# Mutating an antibody Fv against MerD

The target is the HTH-type transcriptional regulator MerD from Acinetobacter calcoaceticus.

Target sequence: MSAYTVSRLALDAGVSVHIVRDYLLRGLLRPVACTTGGYGLFDDTALQRLRFVRAAFEAGIGLDALARLCRALDAADGDGASAQLAVLRQLVERRREALASLEMQLAAMPTEPAQHAESLP

Starting Fv, numbered sequentially along each chain: VH: EVQLVQSGAEVKKPGASVKVSCKASGYTFTDLIIHWVRQAPGQGLEWIGGIIPKSGETKYRQKFQGRVTMTADTSTSTVYMELSSLRSEDTAVYYCARIGGIDEVLEDPDPRHVWGQGTLVTVSS VL: DVQVTQSPSSLSASVGDRVTITCRSSQSVLFDEEFNALSWYLHKPGKAPQLLIYEAKYRASGVPDRFSGSGSGTDFTLTISSLQPEDFATYYCMQILQAPLTFGQGTKVEIK

Co-folded model of the target and the binder:
């Protein structure tokens, strides 16, 4: 059985321990077990969720929307989870469209100084 | 509000058993360890053990192994600690408590550091 | 098992004094090579224990700034920078690294 501590989970996901603990506070992650003193132990499912949340966050999706999805999933609220997934899909699509538009603008951006009319014969 | 509310004071004779209840409210009960700690008159705090209510898994301090039984009833959000073969030195205030690490899932209100009001158990002939 | 020893067992101090209490564990209580699994509690007669400091140095919610914790590994200190009348109590350190969870024997702080 794979069991991760907070530090190992953070290492394998490429984030700081502070990010993992912040995500616990926000309801984005849950331990599979705790030590008697309340230190979390995590499994591969937690690592997969952490990676998902990080990818979504780095794509510009807010942590509040992600937390609502995670809480619905953890509560086995199928209707709530479906609603949150629809919201997230819409957010992702809007951001994809915005990035595509920006990419076109960058590709069209001149890299040379403009020629003045007086510099022509 | 997160609360742990314990049953009332008990007076017992040596050799008897006592069962103290601890009812939790204001948080999601099932996954978080409930600990039991006691303080005998003139003595310090002593950890007895703990229980995870959902699974029923327990850990006991060795000196209590064989005399203590902790159980949980998830339908009433209540844990119990039963101590048998009582001696005068078992006279103490018994507390149920959340002794949480930082890694437990935070709820609002926070369930990680809550103690019951204590239950005085007096063992005298 | 991890043994935890406090010093002093008792002390008398005046309002406004700086008070220090030390706690030593028989082995390191460093969890995961980063986190000191040591807490400090305040306990008054007739009341439940109150968490003051967790992970050796972080104040619990609502705990006044005059309380601070320091240390690492096996040696820890609780400091009260300016003792107040409500700080008359017994203080305990507690290791939570591993079962059995263990408390120091306590330090009784008496106001002169």

All structures and binding effects here come from a computer model and are not measured.

## Light-chain F35D

Light-chain F35, in CDR-L1, rests against target V17 and R21. Relative to the starting sequence, F35D leaves predicted affinity unchanged. The aspartate touches target Y39 and forms a salt bridge with R21, but light-chain E55 loses its own bridge to that arginine, so the effects may cancel. The parent sequence stays.

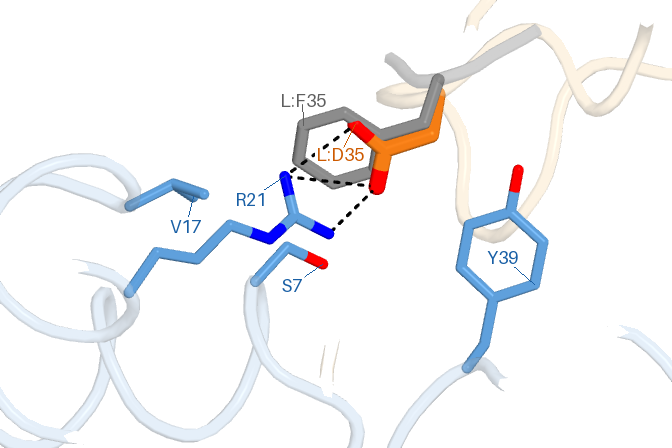
Light-chain F35D, with the old side chain gray, the new one orange, and target S7, V17, R21 and Y39 blue. Here and below, any dashes link polar atoms that lie close in one sampled model; the text follows the consensus of the predictions, so the two can differ.

## Heavy-chain I33W

Heavy-chain I33, in CDR-H1, contacts target T36. The prediction for I33W is that binding is slightly up. Tryptophan keeps that contact and hydrogen-bonds to the target T35 backbone, probably helping through a ring NH that isoleucine lacks. This mutant becomes the parent sequence.

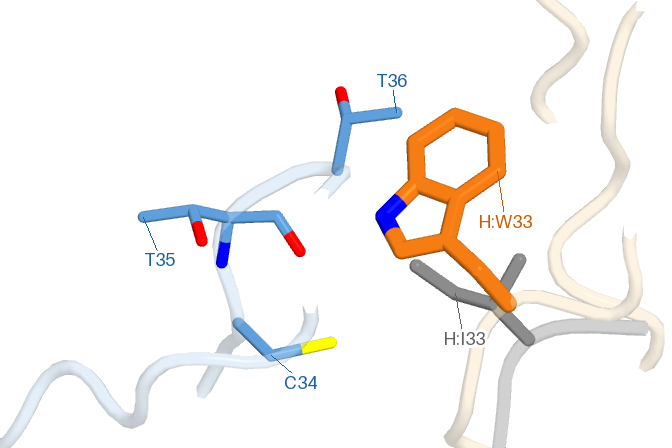
Heavy-chain I33W beside target C34, T35 and T36.

## Heavy-chain D103N and light-chain A37P

Heavy-chain D103, in CDR-H3, now only grazes target R21, while light-chain A37, in CDR-L1, lies against target Y39. If you make both mutations, predicted binding stays put. The asparagine meets target V6 and Y39 and hydrogen-bonds to the G40 backbone, and the proline still touches Y39. The mutations could be individually neutral or offsetting. Neither is kept.

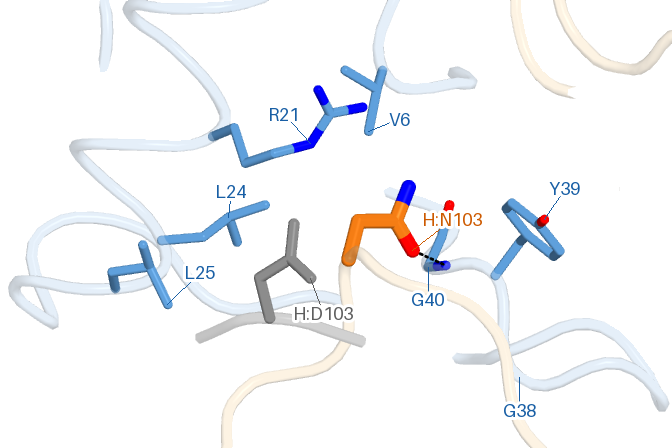
Heavy-chain D103N among target V6, R21, Y39 and G40.

## Light-chain F31M and F35Q

In CDR-L1, light-chain F31 touches target T35 and Y39, and light-chain F35 touches target V6, V17, R21 and Y39. According to the model, this pair likely diminishes binding. The mutant cannot be placed reliably on the target. Losing two rings around target Y39 is a plausible cause, though neither mutation can be singled out. Both are dropped.

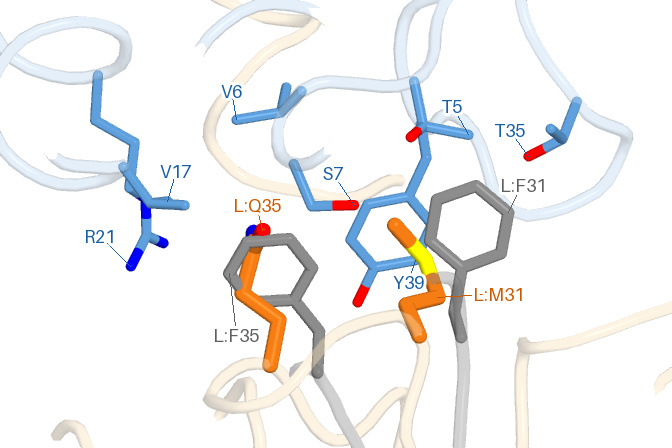
Light-chain F31M and F35Q with target V17, R21, T35 and Y39.

## Heavy-chain G100T and light-chain I96V

Heavy-chain G100, in CDR-H3, skims target G37 and G38, while light-chain I96, in CDR-L3, sits against target G37 and Y39. Compared with the parent sequence, the pair holds predicted affinity at baseline. Threonine adds little contact, the shorter valine loosens its packing, and the backbone hydrogen bond of heavy-chain G101 moves from target G37 to G38. Neither mutation carries forward.

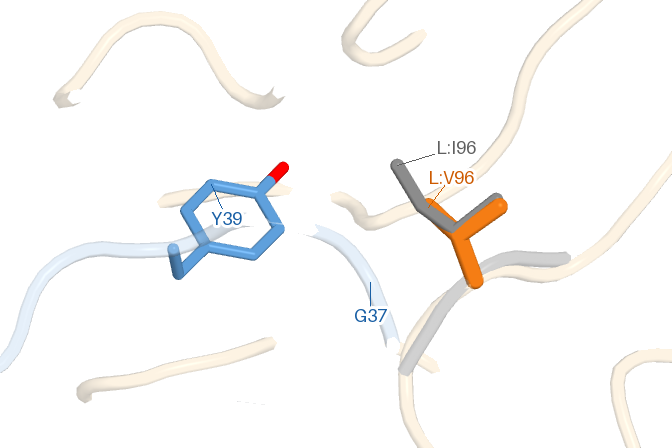
Light-chain I96V near target G37 and Y39.

## Light-chain A37P

Light-chain A37, which contacts target Y39, now changes alone. The model's call for A37P is that binding is down. Proline retains the contact, but heavy-chain H35 and G101 lose their hydrogen bonds to the target backbone at T36 and G37. Its rigid ring may disturb how the Fv sits, a cost that heavy-chain D103N may have offset earlier. The parent sequence stands.

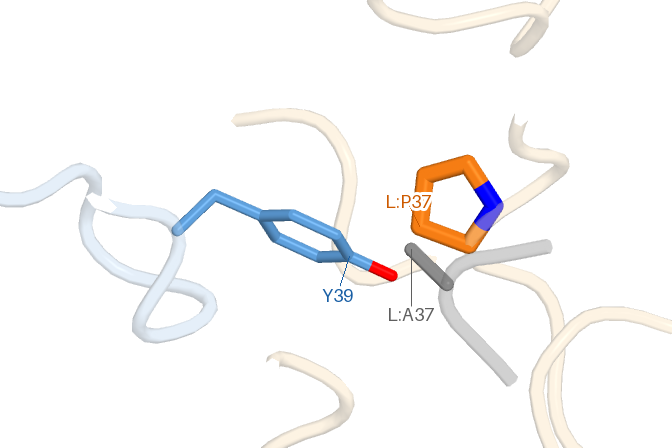
Light-chain A37P next to target Y39.

## Light-chain A37D

Light-chain A37 offers target Y39 a small, nonpolar methyl group. If you put aspartate here, predicted binding goes down. No dependable bound structure emerges, so it is only an inference that burying a charge against the tyrosine ring is costly. Alanine stays.

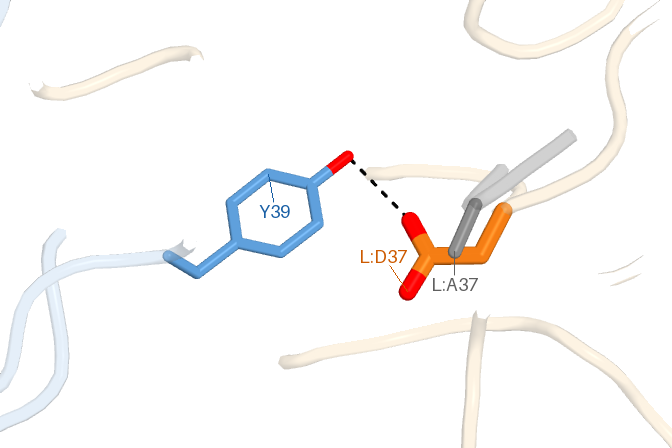
Light-chain A37D with target Y39.

## Heavy-chain I102G

Heavy-chain I102, in CDR-H3, makes only marginal contact with target Y39. The model indicates that I102G likely enhances binding. Glycine itself hardly reaches target R21 and Y39, but heavy-chain W33, D103 and E104 gain contacts with target T35, V6 and G38, respectively. Removing a branched side chain may let the loop settle closer. This mutant becomes the parent sequence.

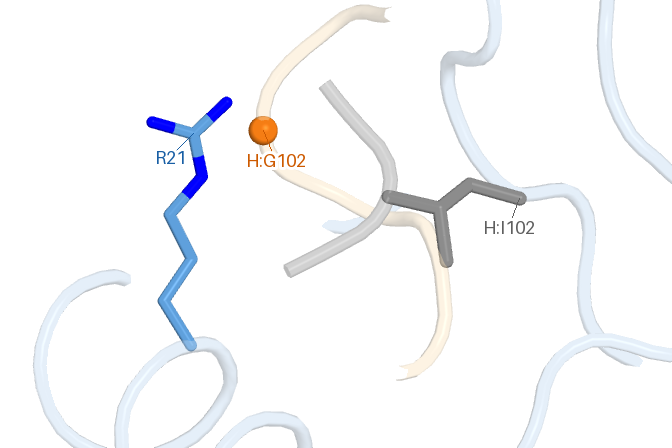
Heavy-chain I102G near target R21, with the old binder overlaid on the new pose.

## Heavy-chain D103N and light-chain F35V

Heavy-chain D103 now touches target V6 and Y39, forms a salt bridge with R21 and hydrogen-bonds to the G40 backbone. Light-chain F35 covers target V17, R21 and Y39. Against the parent sequence, the pair keeps predicted affinity level. Asparagine only brushes target R21, and valine retains just Y39. Heavy-chain E104 gains a salt bridge to target R21, which may compensate. Neither mutation is kept.

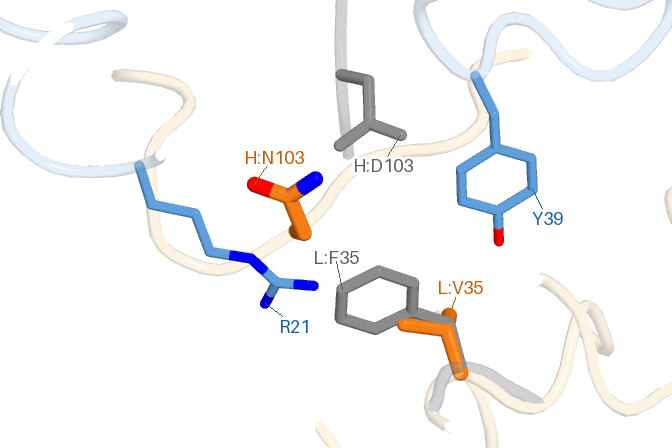
Heavy-chain D103N and light-chain F35V by target R21 and Y39, with the old binder overlaid on the new pose.

## Light-chain N36V

Light-chain N36, in CDR-L1, scarcely reaches target Y39. For N36V, predicted binding is flat. Valine is just as peripheral, suggesting that this side chain contributes little to the interface. The parent sequence is unchanged.

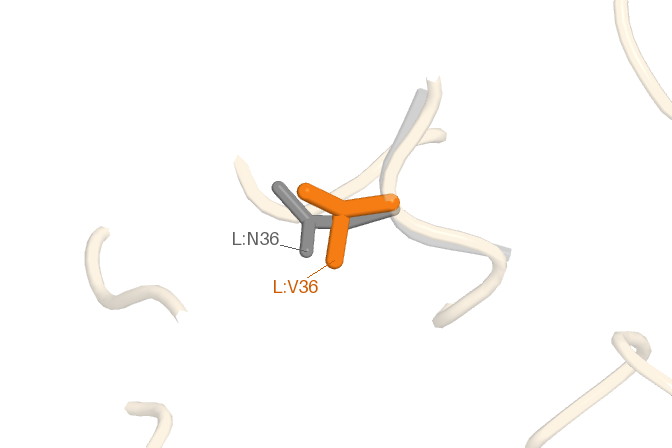
Light-chain N36V, with no target residue close enough to draw.

## Heavy-chain W33I

Heavy-chain W33 lies against target T35 and T36 and hydrogen-bonds to the backbone of C34 and T35. If you revert it to isoleucine, modelled binding goes down. Of its contacts, only target T36 survives, supporting the idea that tryptophan helps by engaging the backbone. Tryptophan stays.

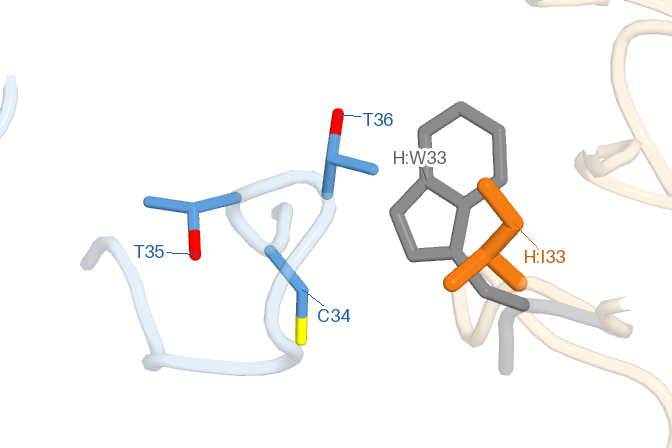
Heavy-chain W33I beside target C34, T35 and T36.

## Light-chain D32N

Light-chain D32, in CDR-L1, hydrogen-bonds to target T5 and S7 and to the backbone of V6 and S7. From what the model says, D32N likely weakens binding. The pose shifts, and asparagine merely touches target T5. Aspartate probably suits the start of this helix because its two charged oxygens accept bonds from hydroxyls and exposed backbone NH groups. The mutation is dropped.

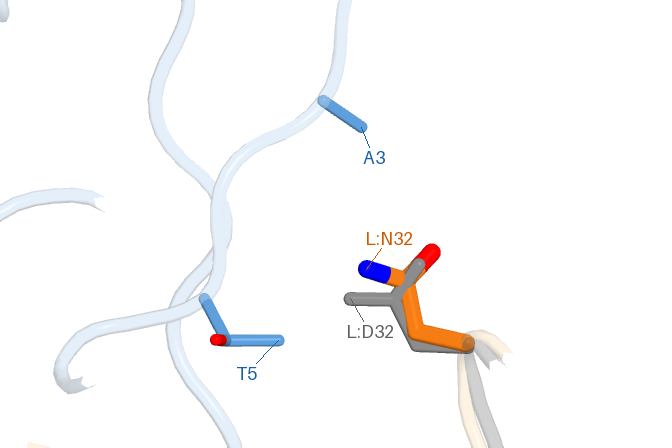
Light-chain D32N near target A3 and T5, with the old binder overlaid on the new pose.

## Light-chain F31V

Light-chain F31 spans target T35 and Y39. With the parent sequence as the baseline, F31V lowers predicted affinity. Valine reaches only target Y39, and light-chain I96 loses contact with target G37. A short side chain seems unable to fill the ring's space, and phenylalanine stays.

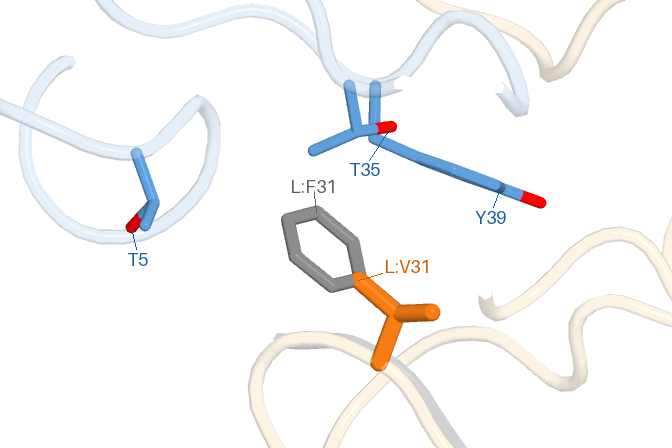
Light-chain F31V with target T5, T35 and Y39.

## Heavy-chain L106I

Heavy-chain L106, in CDR-H3, leans on target L25. The computed call for L106I is that binding is flat. Isoleucine meets target P31 instead, apparently an even trade of nonpolar contacts. The parent sequence stands.

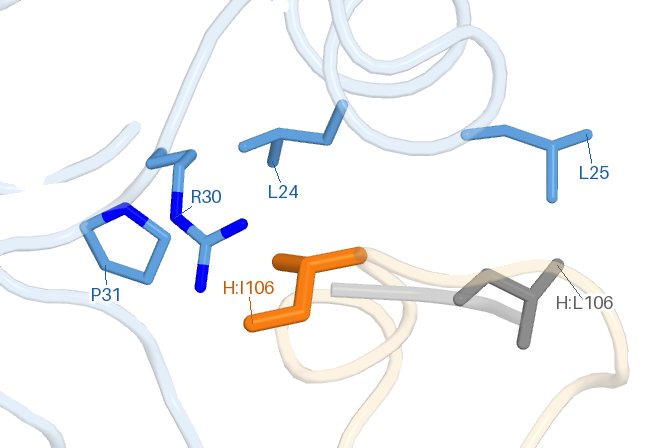
Heavy-chain L106I among target L24, L25, R30 and P31.

## Heavy-chain D103N and light-chain F31Y

Heavy-chain D103 pairs with target R21 and contacts V6, Y39 and the G40 backbone, while light-chain F31 touches target T35 and Y39. If you make both mutations, predicted binding goes up. Tyrosine keeps both ring contacts, and asparagine rests on target R21 without a salt bridge. Heavy-chain L32 gains contact with target C34, and heavy-chain K59 hydrogen-bonds to target T36. These contacts do not reveal which mutation is responsible. Both enter the parent sequence.

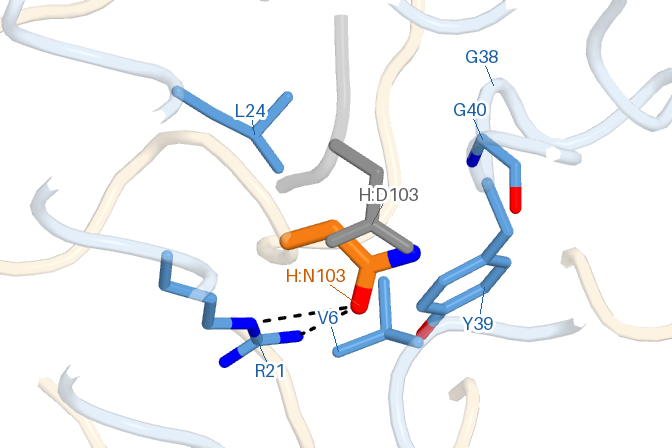
Heavy-chain D103N with target V6, R21, Y39 and G40.

## Light-chain I96N and L101N

In CDR-L3, light-chain I96 contacts target G37 and Y39, and light-chain L101 contacts target T36. The model suggests that the pair likely diminishes binding. The asparagines hydrogen-bond to the target backbone at G37 and T36, but their positions no longer pack against Y39 and T36, and heavy-chain G101 loses its bond to target G37. The new bonds may not repay the cost of burying polar groups. Both mutations are dropped.

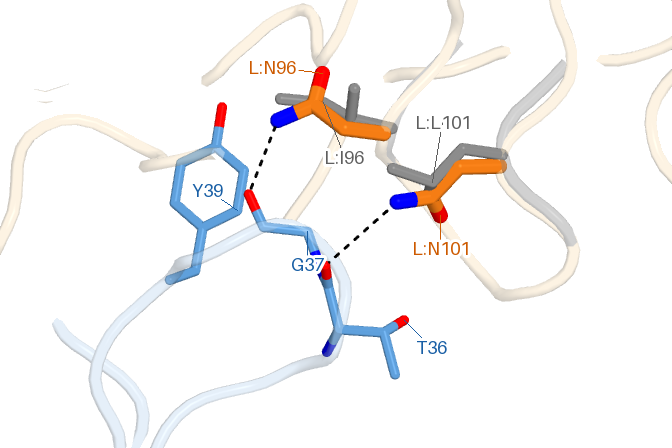
Light-chain I96N and L101N around target T36, G37 and Y39.

## Heavy-chain E104W

Heavy-chain E104, in CDR-H3, rests on target L24. Relative to the parent sequence, E104W lowers predicted affinity. Tryptophan reaches target P31, C34 and G40, but light-chain E55 loses its hydrogen bond to target Y39, and light-chain L101 leaves target T36. The added bulk may pull the Fv away from more useful contacts. Glutamate stays.

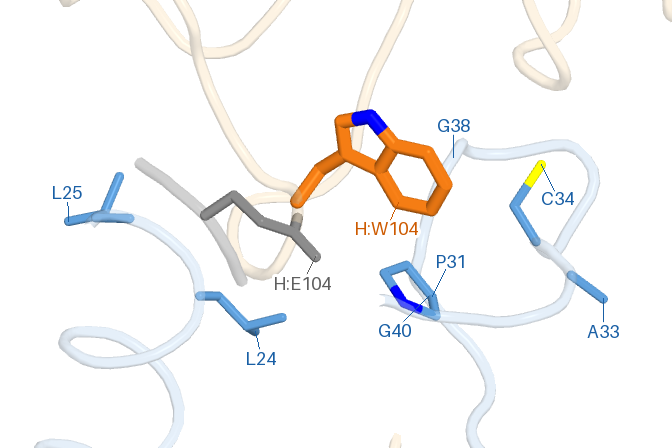
Heavy-chain E104W among target L24, P31, C34 and G40.

## Heavy-chain I33W, I102G and D103N with light-chain F31Y

The best design carries these four mutations. It is predicted to bind far better than the starting Fv, with moderate confidence in the modelled interface.

Final sequence: VH: EVQLVQSGAEVKKPGASVKVSCKASGYTFTDLWIHWVRQAPGQGLEWIGGIIPKSGETKYRQKFQGRVTMTADTSTSTVYMELSSLRSEDTAVYYCARIGGGNEVLEDPDPRHVWGQGTLVTVSS VL: DVQVTQSPSSLSASVGDRVTITCRSSQSVLYDEEFNALSWYLHKPGKAPQLLIYEAKYRASGVPDRFSGSGSGTDFTLTISSLQPEDFATYYCMQILQAPLTFGQGTKVEIK

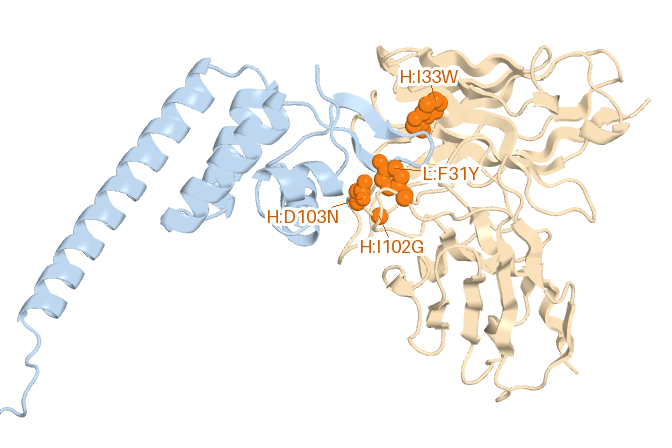
The whole complex, with the target pale blue, the binder pale orange and side chains that differ from the start as orange spheres.

## What MerD wants from a binder

The predictions favor a binder that surrounds target T35 through Y39 with backbone hydrogen bonds and nonpolar packing. Heavy-chain W33, H35 and G101 supply the bonds, with glycine preferred over isoleucine at heavy-chain 102. Packing comes from an aromatic ring at light-chain 31, a small alanine at light-chain 37, and aliphatic side chains at light-chain 96 and 101. Light-chain D32 provides a second anchor at target T5 through S7, where asparagine is a poor substitute.

The surroundings of target R21 appear more forgiving. Light-chain 35 tolerates aspartate, and a neutral asparagine at heavy-chain 103 is favored together with light-chain Y31.

The predictions argue against proline or aspartate at light-chain 37, shrinking heavy-chain W33 or the ring at light-chain 31, making light-chain 96 and 101 both polar, and placing tryptophan at heavy-chain 104.